The target is the pilus assembly protein HicB from Secundilactobacillus.

Target sequence: MTTQDHLGNDIELNLTLDAQLYSRLTAIAADKGLPLNAYIVSVLEQVKVSETFEKRQVIGQQVTGRALAADDLVSVAGIYYRYQLADQRPVDPSAKYVVIAANGNSLTLRQL

Starting antibody Fv, numbered sequentially along each chain: VH: EVQLVESGGGLVQPGGSLRLSCAASGFTLSDYSMHWVRQAPGKGLEWVASIFSLVGRTSYADSVKGRFTISADTSKNTAYLQMNSLRAEDTAVYYCARLQRSDDGSPYFAYWGQGTLVTVSS VL: DIQMTQSPSSLSASVGDRVTITCRASQSIDILLAWYQQKPGKAPKLLIYSASTLQSGVPSRFSGSRSGTDFTLTISSLQPEDFATYYCQQLLSKPLTFGQGTKVEIK

Co-folded model of the target and the binder:
């Protein structure tokens, strides 16, 4: 999807959205009386640079399966996160996991 | 120095309620998973509940779900166990404990309070 | 839930004896097992974590080992202060279950 709202300093980018995500965003934007692109931009404008920058730096970090035991939380780079496993299987404490996504206080981990 | 001090135990009738406290010192309680473990007289240890208050996550043993509520007040550096609908089988010494992790992430309990006795009797 | 089967339930031993206590997990828990000592009226005291790592301040006569899902606590030469009840605990997943305990008594 390409959006262009202003001349000058605006940057265009192309996004490929999952159909379910597209439908959800479209429905929310319609409920708010906004064009889809305006709604998407308003959501992105709420992202804080320090929070986003910090969470992007955790993608690719590895944790031991033992660190996932006993608790619903994992410490990555000194910060505690909730986690979910990409394959939704039980933790294998002898394995290693890599952070493949970060969303708010939640990480998605994939077994290596 | 890490210390955990439980309080609030006592004698209560079946169906009654008590609130236990675990006052922490020497560390920030919200940085750790805090657990309650109980021991009935002459019996073994039973894990009861946990809280990681930084993100508000709680868990309970099946034997206490729906009756017990674990919480924390970070301004007082204290965890709580609210025990409702108490039964004779809840009679135990209740310990609080702090979860630690080794360098490879392995968890364990190195710090325990002294325990507080709850007696549920007619 | 992961069951921890601890044996024996009790044993009698003399000072100087070698004492062995075992726990078996009902499924693989890797090395995620701790051993505790408890004396009457006191909280549990950590001896061993990660199956075989000795906690700071614990005497070297205590050792832990693992073979698959079988875990062993060994006291190489029993001392008078070692008469107590010992518990294993699995720390892989909640509920964080304990063995039923082993009481070590004076023969």
């Amino acid at each position: 999807m390409t959006t262009q709202d202003h001349l000058g300093n605006d940057i265009e980018l192309n996004l490929t959205l999952d159909a379910q995500l597209y439908s959800r965003l479209t429905a929310i934007a319609a409920d708010k009386g906004l064009p889809l692109n305006a709604y998407i931009v308003s959501v992105l404008e709420q992202v804080k640079v320090s929070e986003t920058f910090e969470k992007r730096q955790v993608i690719g970090q590895q944790v031991t399966g033992r660190a996932l035991a006993a608790d619903d939380l994992v410490s990555v780079a000194g910060i505690y996160y909730r986690y979910q496993l990409a394959d939704q299987r039980p933790v294998d404490p002898s394995a290693k996991y890599v952070v493949i996504a970060a969303n708010g206080n939640s990480l998605t981990l994939r077994q290596l | 120095e890490v210390q955990l001090v439980e309080s609030g135990g006592g004698l209560v009738q079946p169906g009654g309620s008590l609130r236990l406290s675990c006052a922490a010192s020497g560390f920030t309680l919200s940085d750790y998973s805090m657990h309650w473990v109980r021991q009935a007289p002459g019996k073994g240890l039973e894990w009861v509940a946990s809280i990681f208050s930084l993100v508000g996550r709680t868990s309970y043993a099946d034997s206490v779900k729906g009756r017990f509520t674990i919480s924390a007040d970070t301004s007082k550096n204290t965890a709580y166990l609210q025990m409702n609908s108490l039964r004779a089988e809840d009679t135990a010494v209740y310990y609080c404990a702090r979860l630690q992790r080794s360098d490879d992430g392995s968890p364990y309990f190195a710090y325990w309070g002294q325990g507080t006795l709850v007696t549920v009797s007619s | 839930d992961i069951q921890m089967t601890q044996s024996p339930s009790s044993l009698s031993a003399s000072v100087g004896d070698r004492v062995t206590i075992t726990c078996r997990a009902s499924q693989s828990i890797d090395i995620l097992l701790a051993w505790y000592q408890q004396k009457p009226g006191k909280a549990p005291k950590l001896l061993i974590y990660s199956a075989s790592t000795l906690q700071s301040g614990v005497p070297s006569r205590f050792s832990g080992s693992r073979s698959g899902t079988d875990f062993t606590l060994t006291i190489s030469s029993l001392q008078p202060e070692d008469f107590a009840t010992y518990y294993c605990q699995q720390l892989l997943s909640k509920p964080l279950t304990f063995g039923q305990g082993t009481k070590v008594e004076i023969k």

All structures and binding outcomes here are computer predictions, not measurements.

## Design 1

Heavy-chain Gly105Pro scores far below the starting design. The CDR-H3 glycine only grazes target Thr64, Arg66 and Ala67, and the proline variant cannot be placed reliably. Proline may restrict a backbone shape the loop needs.

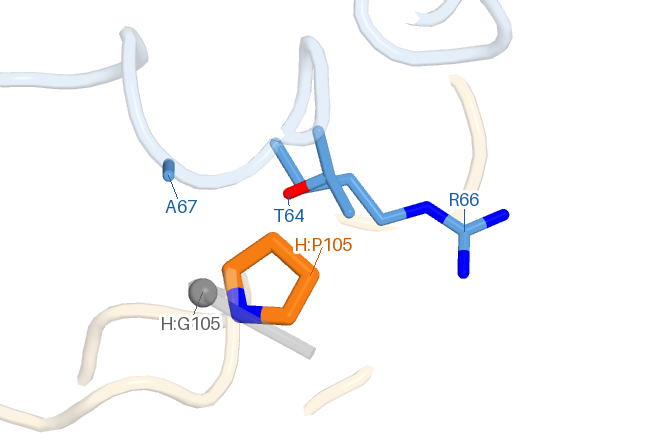
Heavy-chain Gly105Pro overlaid on the earlier pose near target Thr64, Arg66 and Ala67, with the old residue gray, the new orange and the target blue. Only one of the repeated predictions is pictured each time, with dashes for its possible hydrogen bonds; the discussion ignores those that don't recur across predictions.

## Design 2

Heavy-chain Arg57Tyr leaves predicted binding about the same. In CDR-H2, arginine forms a salt bridge with target Asp72 but sits near the like-charged target Arg82. Tyrosine hydrogen-bonds to Asp72, keeps the packing against both and adds target Leu73. Lost attraction and relieved repulsion may roughly cancel, and the start remains the current lead.

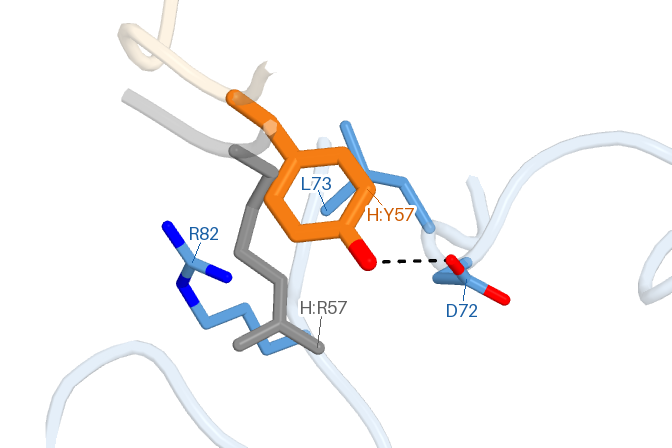
Heavy-chain Arg57Tyr beside target Asp72, Leu73 and Arg82.

## Design 3

Heavy-chain Asp104Trp/light-chain Leu32Val brings a large predicted loss. Heavy-chain Asp104 pairs with target Arg66 and hydrogen-bonds through its backbone to target Thr64, while light-chain Leu32 rests against target Arg66 and Pro93. No dependable pose emerges. Removing the charge or shortening the leucine could each leave Arg66 poorly held.

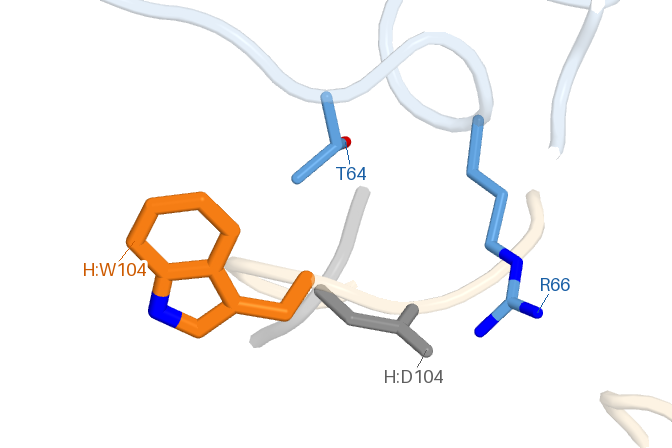
Heavy-chain Asp104Trp overlaid on the earlier pose near target Thr64 and Arg66.

## Design 4

With heavy-chain Leu54Thr/Leu99Phe, predicted affinity is essentially unchanged. Position 54 loses a faint contact with target Tyr80, while Phe99 presses against target Ala70, which leucine only brushes. Heavy-chain Arg101 gains packing on target Ala67, but heavy-chain Ser33 and Pro107 let go of target Asp71 and Ala69, respectively. The trade appears even, and neither edit is kept.

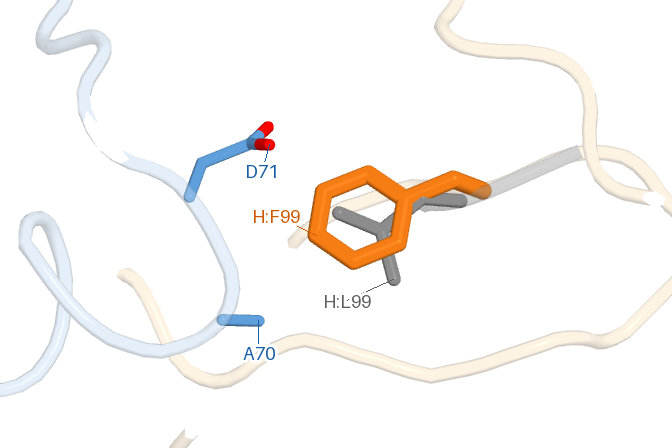
Heavy-chain Leu99Phe beside target Ala70 and Asp71.

## Design 5

Predicted binding is much weaker with heavy-chain Pro107Leu. The CDR-H3 proline lies against target Ala69 and Ala70, and with leucine the complex becomes uncertain. The compact ring probably both fits these small residues and stiffens the loop.

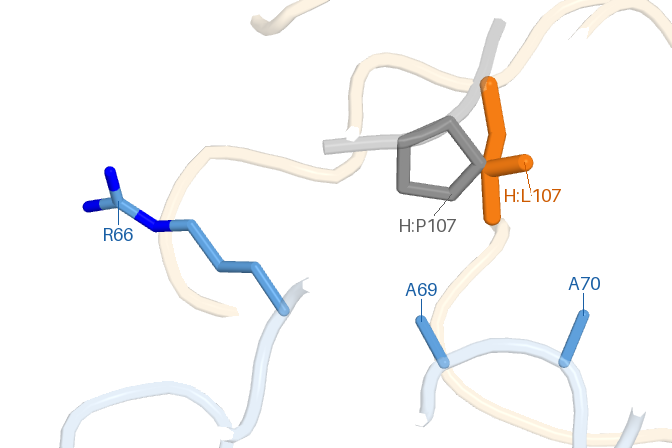
Heavy-chain Pro107Leu near target Arg66, Ala69 and Ala70.

## Design 6

Heavy-chain Ser33Ala/Ser106Trp comes out far behind in the prediction. Ser33 in CDR-H1 hydrogen-bonds to target Asp71, which alanine's side chain cannot do, and Ser106 in CDR-H3 skims target Arg66, where tryptophan may be too bulky. The pose is unreliable, and either edit could be responsible.

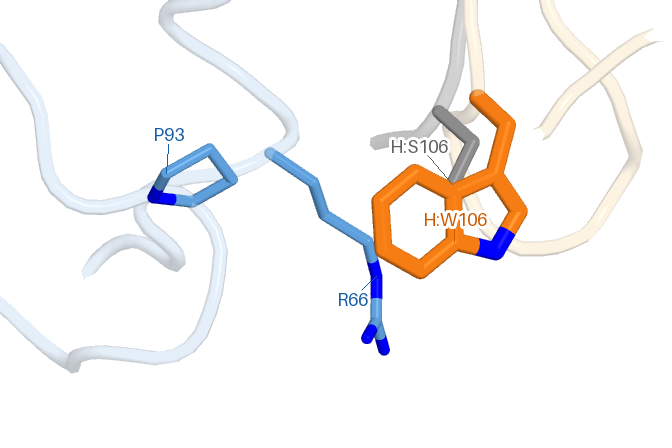
Heavy-chain Ser106Trp near target Arg66 and Pro93.

## Design 7

Heavy-chain Asp31Tyr/Ser106Trp also scores far below the current lead. Asp31 in CDR-H1 has only marginal contact with target Tyr80, and again no trustworthy pose results. The shared tryptophan, near target Arg66, is the natural suspect, although it is never tested alone.

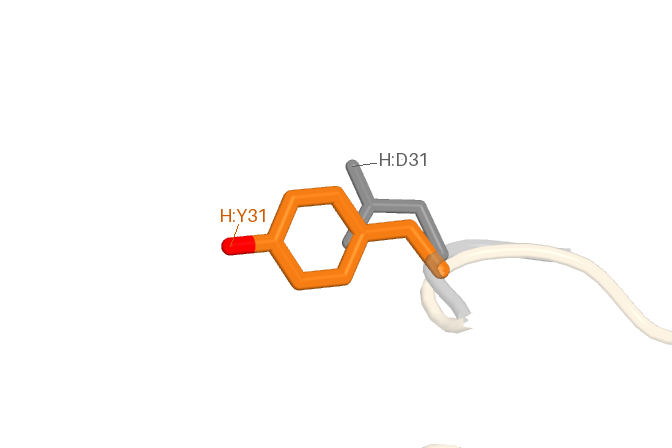
Heavy-chain Asp31Tyr overlaid on the earlier pose, with no target residue close enough to draw.

## Design 8

Predicted affinity is far lower with heavy-chain Arg101Ile. This CDR-H3 arginine hydrogen-bonds to the backbone of target Arg66, Ala67 and Ala69 and forms a salt bridge with target Asp71. Isoleucine offers neither the reach nor the donors, which likely explains why the variant finds no convincing placement.

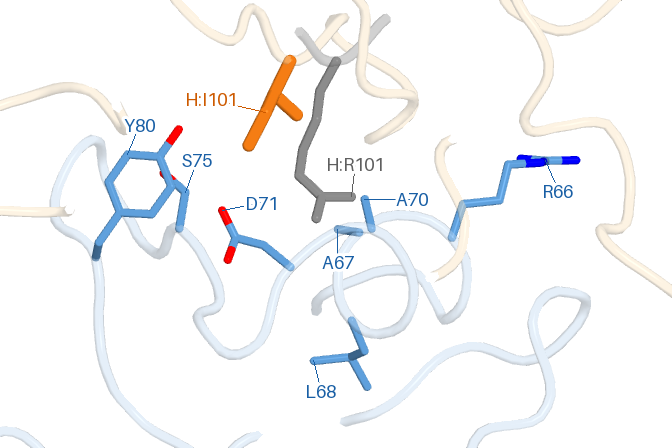
Heavy-chain Arg101Ile among target residues including Arg66, Ala67, Ala70 and Asp71.

## Design 9

Heavy-chain Val55Thr/Ala110Asp gives a predicted gain and becomes the current lead. Threonine in CDR-H2 keeps valine's packing on target Leu73 but loses the backbone hydrogen bond to target Arg82, while heavy-chain Arg57 now also reaches Leu73. Position 110 in CDR-H3 has no lasting target contact before or after. The contacts do not clearly explain the gain, and neither edit can be credited alone.

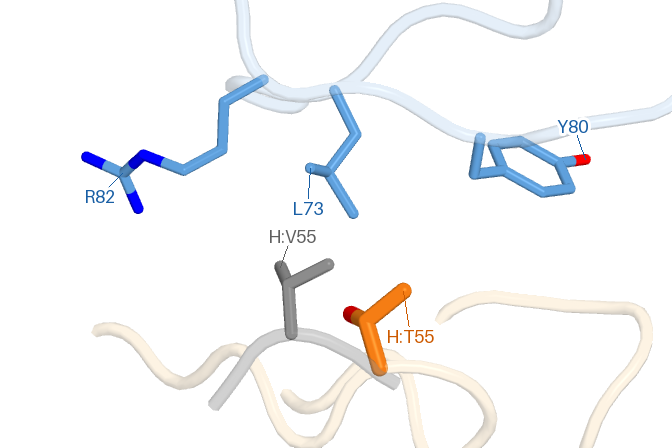
Heavy-chain Val55Thr near target Leu73, Tyr80 and Arg82.

## Design 10

Heavy-chain Arg57Tyr, on this new background, comes out far behind in the prediction. Tyrosine again replaces the salt bridge to target Asp72 with a hydrogen bond and lies against target Asp72, Leu73 and Arg82. Light-chain Lys94 picks up a salt bridge to Asp72, but heavy-chain Thr55 loses Leu73. These shifts do not readily account for so large a drop from a previously neutral edit.

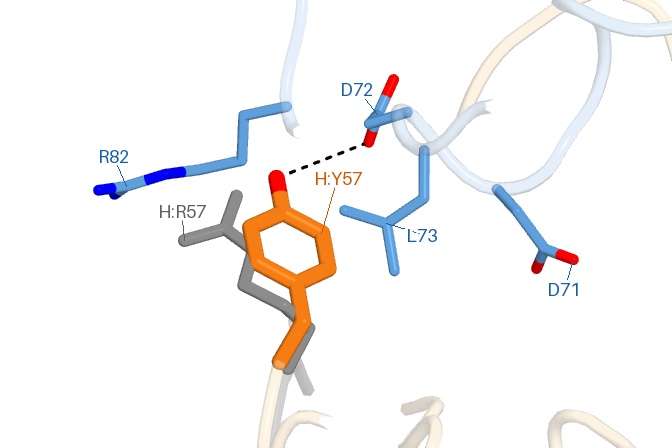
Heavy-chain Arg57Tyr beside target Asp71, Asp72, Leu73 and Arg82.

## Design 11

Predicted binding is stronger with heavy-chain His35Lys, which joins the current lead. The CDR-H1 histidine scarcely reaches target Asp71, whereas the longer, positive lysine forms a salt bridge with it. Light-chain Lys94 switches from Asp71 to target Asp72, and heavy-chain Arg57 gains packing on target Arg82. Giving each aspartate its own lysine plausibly explains the improvement.

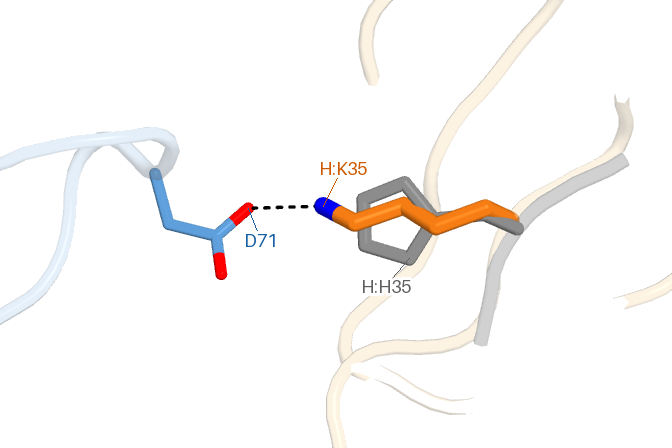
Heavy-chain His35Lys beside target Asp71.

## Design 12

Heavy-chain Arg57Tyr/Ser102Glu scores above the current lead and replaces it. Tyrosine gives up the salt bridge to target Asp72 and the like-charge encounter with target Arg82, instead packing along target Asp71, Asp72 and Leu73 and hydrogen-bonding to the Asp72 backbone. Position 102 in CDR-H3 makes no steady contact as either residue. Heavy-chain Thr55 again loses Leu73, and heavy-chain Arg101 loses its bonds to target Asp71 and the Arg66 backbone.

Heavy-chain Lys35 and light-chain Lys94 may now cover the aspartates well enough to make Arg57 dispensable. However, Thr55 also slips off Leu73 in Design 10, so that loss does not distinguish the outcomes, and the glutamate's contribution cannot be separated from the tyrosine's.

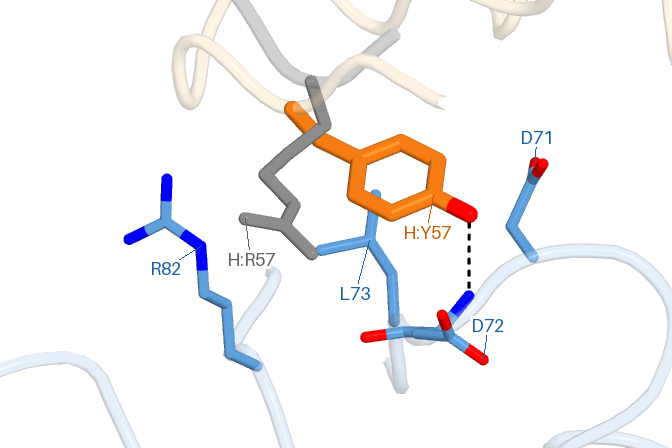
Heavy-chain Arg57Tyr with target Asp71, Asp72, Leu73 and Arg82.

## Design 13

Heavy-chain Gly105Leu/light-chain Asp30Tyr produces a large predicted loss. Light-chain Asp30 in CDR-L1 pairs with target Arg66 and touches target Pro93, while heavy-chain Gly105 passes close to target Arg66 and Ala67. The variant's pose is unresolved. Losing the acid or crowding the glycine site could each be the cause.

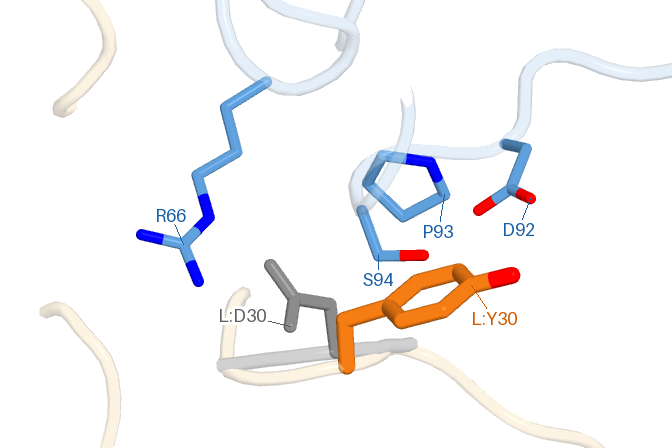
Light-chain Asp30Tyr overlaid on the earlier pose near target Arg66, Asp92, Pro93 and Ser94.

## Design 14

For heavy-chain Leu99Gly/light-chain Leu92Thr, predicted affinity is much lower. Light-chain Leu92 in CDR-L3 packs against target Pro93 and makes a backbone-to-backbone hydrogen bond with target Ala70; heavy-chain Leu99 only borders target Ala70 and Asp71. No reliable complex is predicted. Threonine may cover the proline poorly, or glycine may loosen CDR-H3.

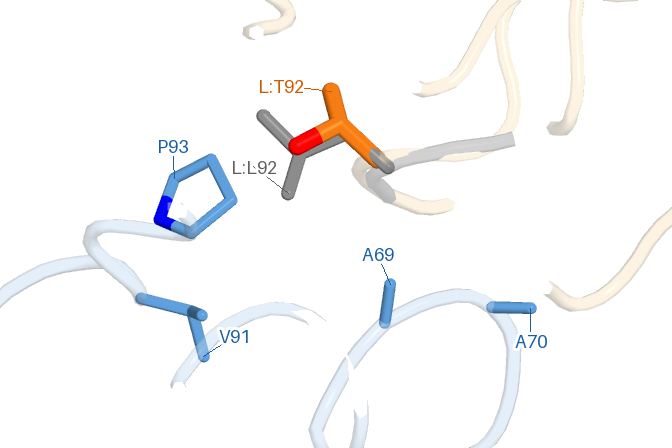
Light-chain Leu92Thr overlaid on the earlier pose near target Ala69, Ala70, Val91 and Pro93.

## Design 15

Heavy-chain Ser106Asp scores far below the current lead. Aspartate turns a glancing contact with target Arg66 into a salt bridge, but heavy-chain Asp104 loses its bonds to target Arg66 and Thr64, and light-chain Leu32 leaves target Pro93. The added acid appears to compete with an established partner and disturb its surroundings.

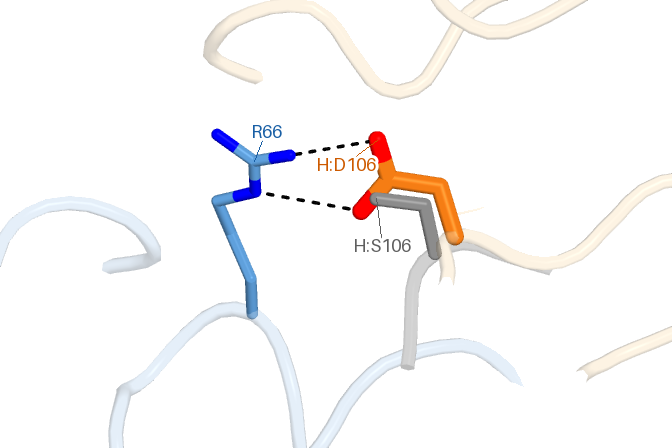
Heavy-chain Ser106Asp beside target Arg66, with the earlier binder overlaid on the new pose.

## What the target wants

Design 12 is the best overall, with a confidently modelled interface and far stronger predicted binding than the start. It carries heavy-chain His35Lys/Val55Thr/Arg57Tyr/Ser102Glu/Ala110Asp.

Final sequence: VH: EVQLVESGGGLVQPGGSLRLSCAASGFTLSDYSMKWVRQAPGKGLEWVASIFSLTGYTSYADSVKGRFTISADTSKNTAYLQMNSLRAEDTAVYYCARLQREDDGSPYFDYWGQGTLVTVSS VL: DIQMTQSPSSLSASVGDRVTITCRASQSIDILLAWYQQKPGKAPKLLIYSASTLQSGVPSRFSGSRSGTDFTLTISSLQPEDFATYYCQQLLSKPLTFGQGTKVEIK

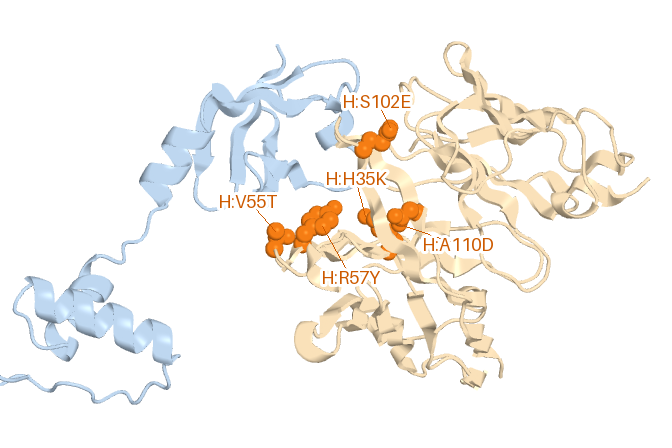
The final complex, with the target pale blue, the binder pale orange and side chains differing from the start as orange spheres.

The predictions favor positive partners for the target's acidic loop: heavy-chain Lys35, supported by the Ser33 hydroxyl, at Asp71, and light-chain Lys94 at Asp72. They also favor keeping heavy-chain Arg101, whose long side chain donates hydrogen bonds to the target backbone at Ala67 and Ala69.

Target Arg66 is best served by its existing acids, heavy-chain Asp104 and light-chain Asp30, with light-chain Ile31 and Leu32 alongside. Nonpolar contacts complete the modelled interface: heavy-chain Pro107 and light-chain Leu96 at target Ala70, light-chain Leu32 and Leu92 at target Pro93, and heavy-chain Phe52 at target Leu73 and Tyr80. The backbones of light-chain Leu91 and Leu92 also bond to target Ala70.

Tyrosine at heavy-chain 57 is favored only in the design that also has Lys35 and Glu102. The predictions argue against replacing heavy-chain Arg101 or Pro107 with a branched nonpolar residue, adding another acid at heavy-chain 106, or putting proline at heavy-chain 105. Bulky residues at heavy-chain 104 to 106 also look risky, though that evidence comes only from paired edits.